The starting design was an 89-residue helical minibinder set against bacterial SsrA-binding protein.

Target sequence: MTVKIKNRKAYRDFDIEEKFEAGISLLGPEVKSIRAGRVSLKEAYARVIDGEVWIIRMHITPYDHAGYTELNPVRRRKLLLHRHEIRRIFKKTEQAGYTLIPLELYFDDNNRVKILIGLGKGRTKFDKKQYLIEKQVEREKQRELRDWEKRR

Starting binder: GGDDEEEEIRQYAAVIAVQRVLDGQGATVGQALDEARAALEQFRRHPEIYRRVEALIREAERRKRRQPYAAWEILLEILRAFRDFLDRQ

This is the structural model for those sequences.
Amino acid sequence: MTVKIKNRKAYRDFDIEEKFEAGISLLGPEVKSIRAGRVSLKEAYARVIDGEVWIIRMHITPYDHAGYTELNPVRRRKLLLHRHEIRRIFKKTEQAGYTLIPLELYFDDNNRVKILIGLGKGRTKFDKKQYLIEKQVEREKQRELRDWEKRR
Amino acid sequence: GGDDEEEEIRQYAAVIAVQRVLDGQGATVGQALDEARAALEQFRRHPEIYRRVEALIREAERRKRRQPYAAWEILLEILRAFRDFLDRQ
């Protein structure tokens, strides 16, 4: 009955410095899918949005996916963490190179879904460069906006 | 040279744009595929990744109406393919 999904690539791709156990706000069909192992953490990450932590790109195949109207399998899902943990995560993820990555997904002793998330630095070129590239694109857009405003 | 650096910046920016669409609330398969097609233009000079992602886009288009969960899985595979390519450069 115990299901544990591990994100094996997380330790390859990230230097994990801290770990947090979180709950997840899930829909009933999604819990059923997780129990059946129909979940992937491979492309998932988490981030702070408006004071809450959300897991993004966690893929949960709907248990009954024959229906015409289906849930988005990669919809954002809120993580349930203590306020002091959210504040610490927020401060660390403002630093360049820090990301919050799901490590394991499992059921606790009370049969509730829990996720172990790791706070760490990315090792891949894409992860290391993403922050810098986003900054460079933003600088170029600001320069173009100034140039456009001068022509007005 | 400088041209290679500019191409790399455009490639990263394009892939980041695909990520943003995929990560957005209310994203649809169609919107994500449109963004993936636009991003693919930055990889025209790299036939292996271009051909691979083009085939994945066609497969996701075939599936998006009847098997949208499979189309979402293909979209994640497209993102992974782009990121893996850039990691190897």

All structures and binding effects described here were predicted by computation, and none was measured.

The binder sat mainly on two of its helices. From helix 1, Y12, V15, I16 and Q19 lay along the target helix bearing F126, Q130 and I133, while binder D23 paired with target R57. From helix 4, W72 and L76 covered target loops around E43, H59 and V74, and binder R83, L86 and D87 gathered around target F126.

## Step 1: I9Y, A27K, L79D

The I9Y, A27K, L79D variant was predicted to lose affinity, so the starting design remained the current lead. Binder I9 and A27 had only grazed the target, whereas L79 had rested against target R57. Burying a charged aspartate there may have been costly, but the variant could not be placed reliably, leaving the cause open.

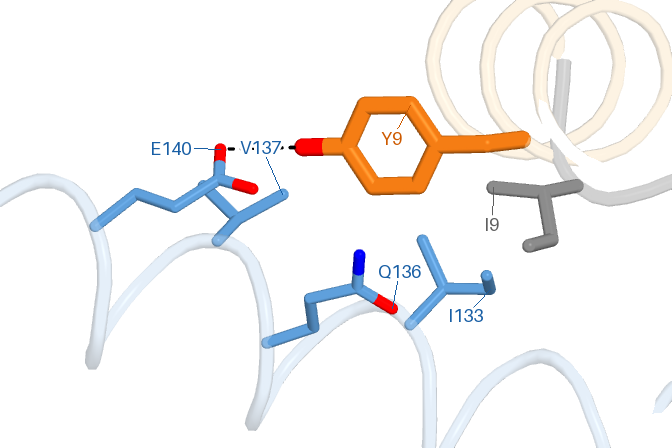
Binder I9Y near target I133, Q136 and V137, with the old side chain gray, the new one orange and target residues blue. These views use one predicted model apiece and draw its polar contacts as dashes; the discussion ignores those that don't recur across predictions.

## Step 2: Q19M, E73G, D87N

Once Q19M, E73G and D87N were in the sequence, predicted affinity was higher, and all three were carried forward. Binder M19 still lay against target F126, G73 largely let go of target H59, and N87 kept the hydrogen bonds to the backbone of target K125 and F126. Methionine may suit an aromatic neighbour better than glutamine does, but no single substitution could be credited.

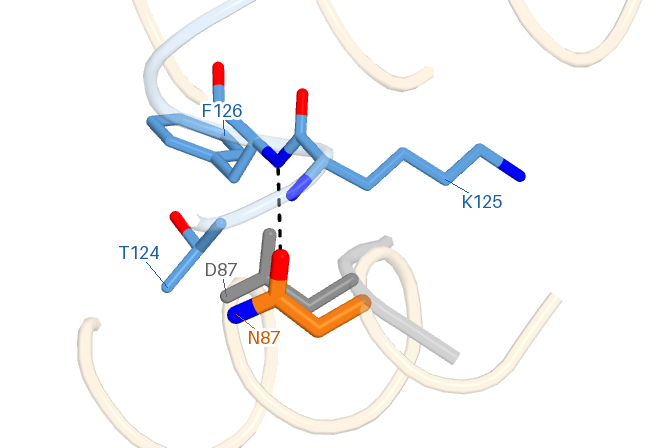
Binder D87N beside target T124, K125 and F126.

## Step 3: I16T, R80S

Against the current lead, I16T with R80S was predicted to make a better binder, and both were kept. Binder T16 touched only target E134, where isoleucine had also reached Q130 and I133. At binder position 80, a salt bridge to target E43 became a hydrogen bond. Neither change obviously explained the gain, though binder R83 also picked up a salt bridge to target D127.

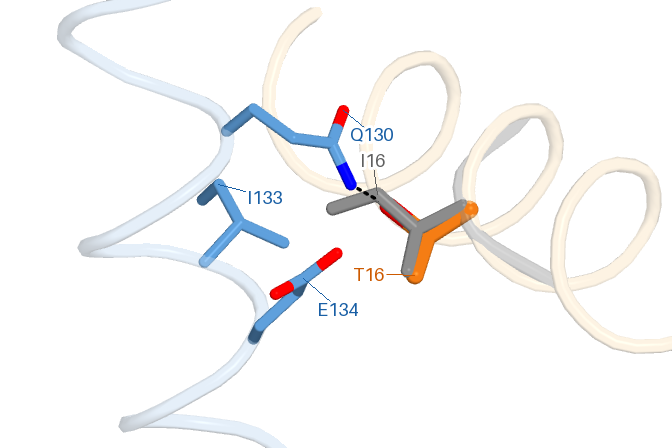
Binder I16T beside target Q130, I133 and E134.

## Step 4: A27Y, L76P, S80D

The A27Y, L76P, S80D variant suffered a large predicted loss of affinity. Binder Y27 reached target V74, but P76 retained only target E43 from the leucine's contacts with E43, R57, H59 and V74. Binder D80 paired with target K9 while sitting near the like charge of E43. Both that repulsion and proline's tendency to disrupt helices could have contributed.

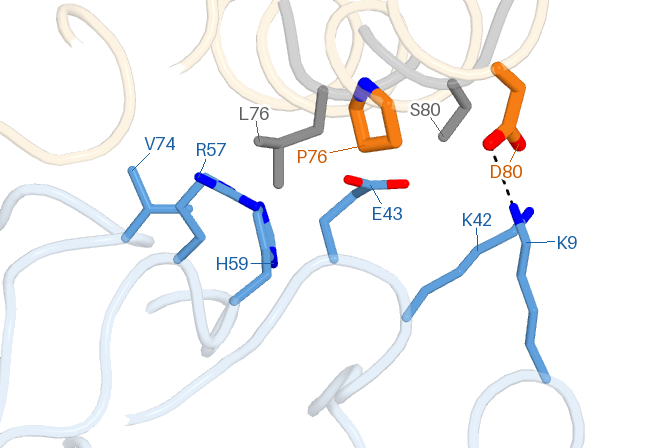
Binder L76P and S80D among target K9, E43, R57, H59 and V74.

## Step 5: N87L

With N87L alone in place, computed affinity was much lower. The binder's asparagine had hydrogen-bonded to the backbone of target F126, whereas leucine leaned on target T124. A hydrocarbon side chain cannot satisfy a polar backbone group, and the new packing apparently did not compensate.

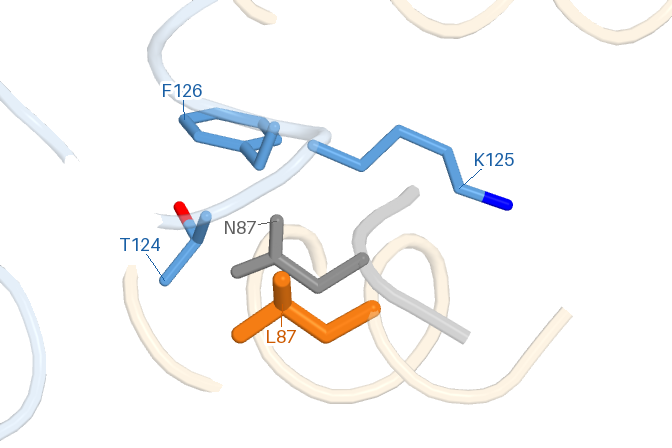
Binder N87L beside target T124, K125 and F126.

## Step 6: I9L, M19Q

Compared with the current lead, I9L and M19Q were predicted to give a poorer binder. Binder L9 lost the isoleucine's contact with target I133, while Q19 stayed on target F126 and hydrogen-bonded to Q130. The added bond may not have repaid weaker nonpolar packing, though either substitution could have been responsible.

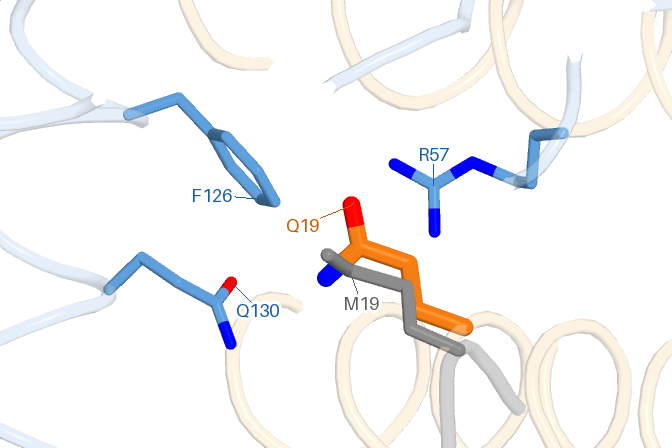
Binder M19Q near target R57, F126 and Q130.

## Step 7: L22I, L76A, L86S

The L22I, L76A, L86S variant was expected to lose a great deal of affinity. Binder I22 and S86 still met target R57 and F126, respectively, but A76 only brushed target E43. The vacated space at binder position 76 was a plausible cause, as was putting a small polar serine against the target's phenylalanine.

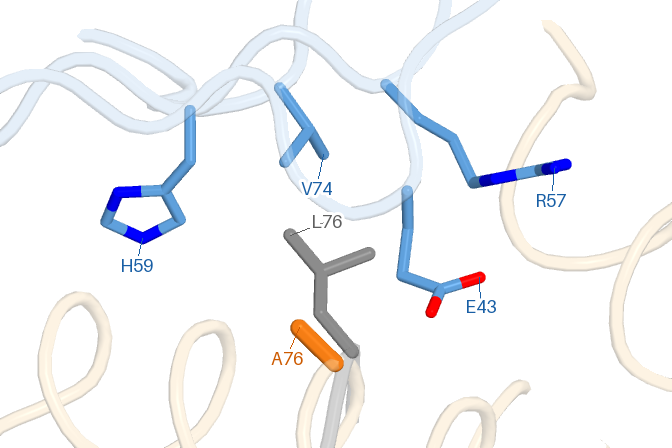
Binder L76A facing target E43, R57, H59 and V74.

## Step 8: L76F, L86F

Once L76F and L86F were introduced, predicted affinity fell sharply. Binder L76 had fitted among target E43, R57, H59 and V74, and L86 against target F126. The rigid rings may have been too bulky, but no dependable model of the complex emerged to show this.

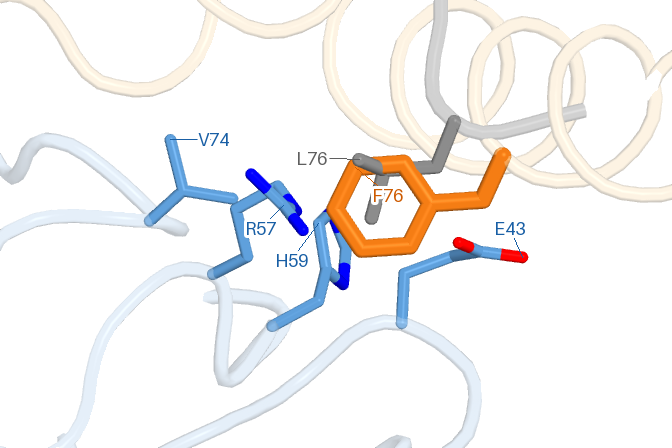
Binder L76F facing target E43, R57, H59 and V74.

## Step 9: Q25Y, W72N, N87H

Against the current lead, Q25Y, W72N and N87H were predicted to leave a far poorer binder. Its placement was uncertain, so only the old contacts offered clues. Binder Q25 had touched target R76, W72 had covered target N72, P73 and V74, and N87 had bonded to the target backbone. Losing tryptophan's broad face or asparagine's bonding geometry could each have mattered.

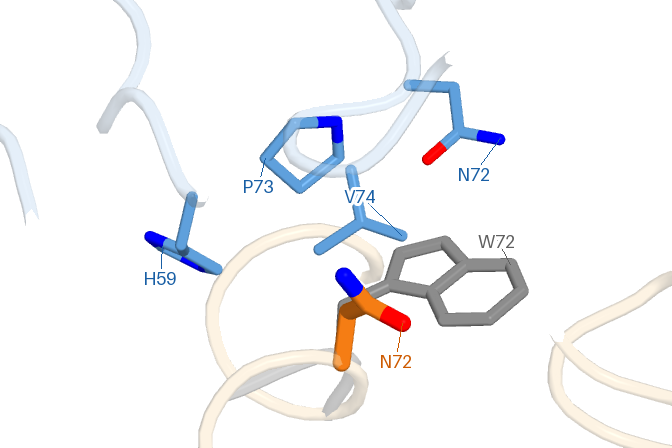
Binder W72N near target N72, P73 and V74, with the variant laid onto the earlier design's pose.

## Step 10: E8I, R83I

The E8I, R83I variant lost much of its modelled affinity. Binder E8 had formed salt bridges with target K125 and K129, and binder R83 with target E43 and D127. I8 made no lasting contact, and I83 kept only the packing on target F126. Those charge pairs probably mattered, although the two positions were not tested separately.

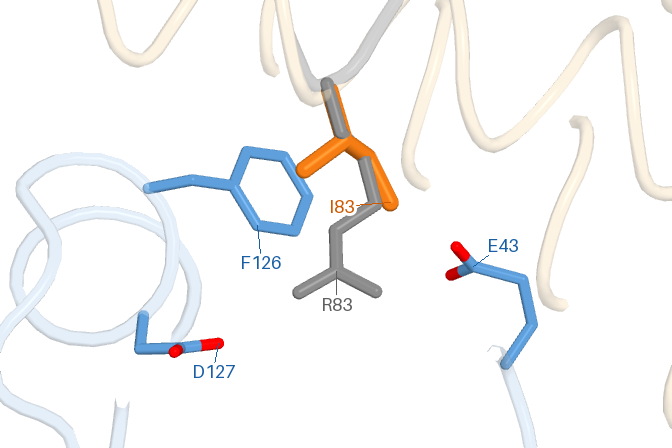
Binder R83I among target E43, F126 and D127.

## Step 11: L76K, S80A

With L76K and S80A in the sequence, expected affinity was far lower, and no trustworthy bound arrangement was found. Alanine could not keep the serine's hydrogen bond to target E43. Lysine would bring a positive charge into a packed site bordered by target R57, which may have outweighed any attraction to E43.

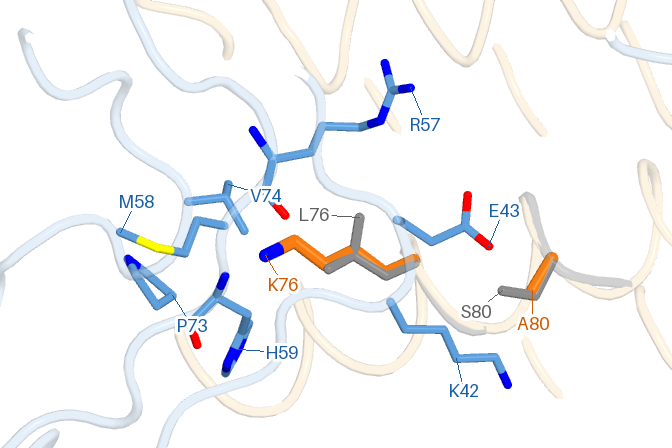
Binder L76K and S80A near target E43, R57 and H59, with the variant laid onto the earlier design's pose.

## Step 12: T16I, L76Y, S80Q

Relative to the current lead, T16I, L76Y and S80Q were predicted to produce a much weaker binder. Binder I16 regained target Q130 and I133, Y76 touched the same residues as leucine had, and Q80 hydrogen-bonded to target K9 instead of E43. Binder D84 lost its salt bridge to that lysine, and L79 left target R57. These shifts did not clearly account for so large a drop.

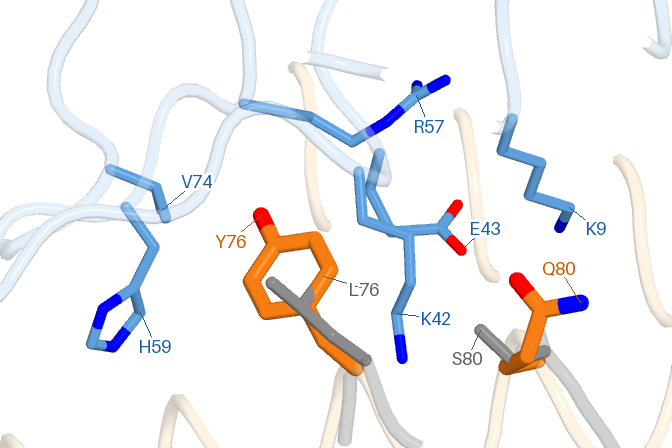
Binder L76Y and S80Q among target K9, E43, R57 and H59.

## Step 13: G30S

The G30S variant was predicted to keep about the same affinity and was not carried forward. Neither glycine nor serine at this position in binder helix 2 made steady contact with the target.

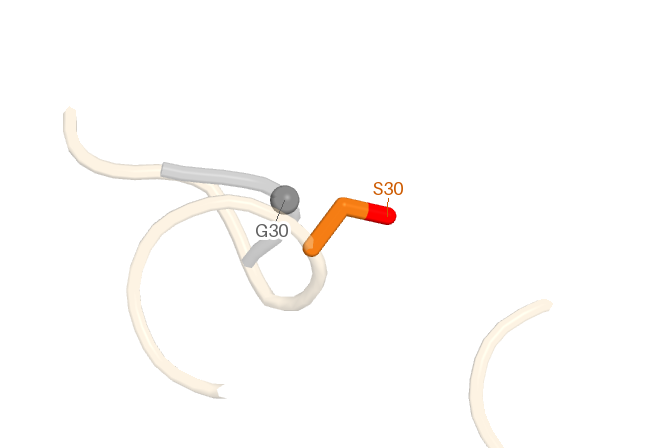
Binder G30S, with no target residue close enough to be drawn.

## Step 14: T16I

Once T16I was made on its own, predicted affinity was higher, and this variant became the current lead. Isoleucine extended the binder's packing from target E134 to Q130 and I133, probably covering that helix better than threonine. By inference, R80S had driven the gain in step 3, and the loss in step 12 had come from L76Y, S80Q or both.

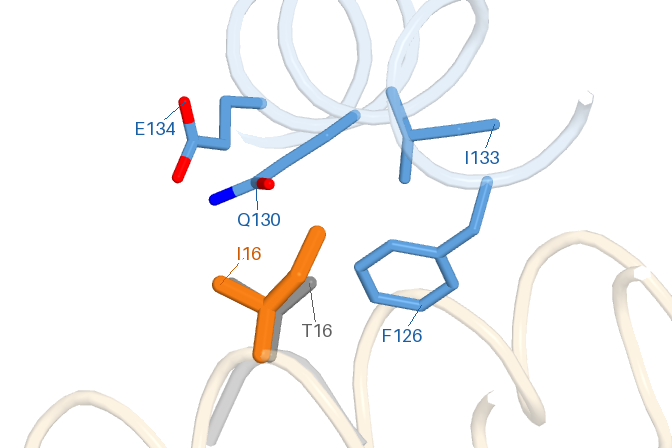
Binder T16I beside target Q130, I133 and E134.

## Step 15: I9W, I16D, L76A

Against that lead, I9W, I16D and L76A were predicted to weaken binding severely. Binder W9 reached target I133 and Q136, but D16 put a negative charge beside target E134, and A76 again scarcely reached the target. Repulsion and lost packing were both likely contributors.

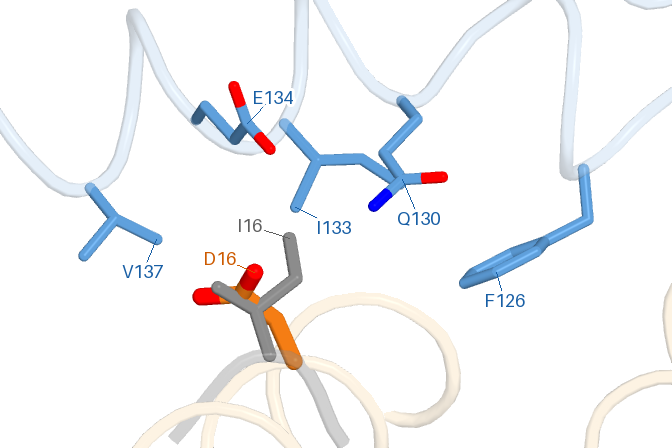
Binder I16D near target Q130, I133 and E134.

## The resulting design

The best design came from step 14. It carried Q19M, E73G, R80S and D87N, had a confidently modelled interface, and was predicted to bind far better than the start.

Final binder: GGDDEEEEIRQYAAVIAVMRVLDGQGATVGQALDEARAALEQFRRHPEIYRRVEALIREAERRKRRQPYAAWGILLEILSAFRDFLNRQ

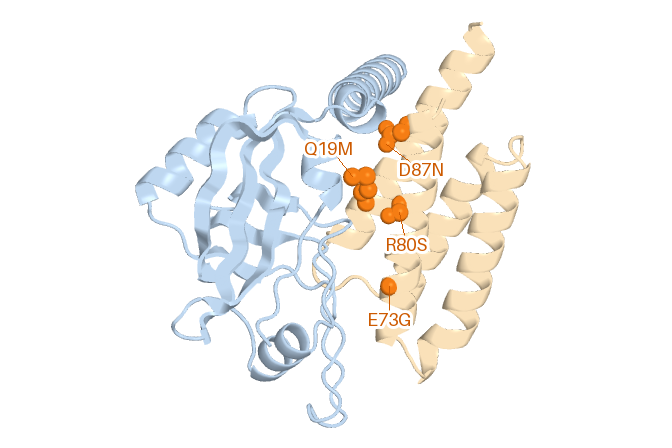
The final complex, with the target pale blue, the binder pale orange and side chains that differ from the start as orange spheres.

The predictions favored nonpolar cover for the target helix around F126 and I133. The evidence was clearest for binder I16, which shared that surface with I9, Y12, M19 and L86. Over the target loops, the best design retained binder W72 and L76. Every variant replacing L76 fared far worse, although each also carried other substitutions.

Among the binder's polar positions, the predictions favored asparagine at 87 to bond with the target backbone, serine at 80 beside target E43, and E8 and R83 for salt bridges. They argued against leucine at 87 and, less directly, against acids at 16 or 80, where the target is already acidic, and against anything smaller, aromatic, charged or helix-breaking at 76.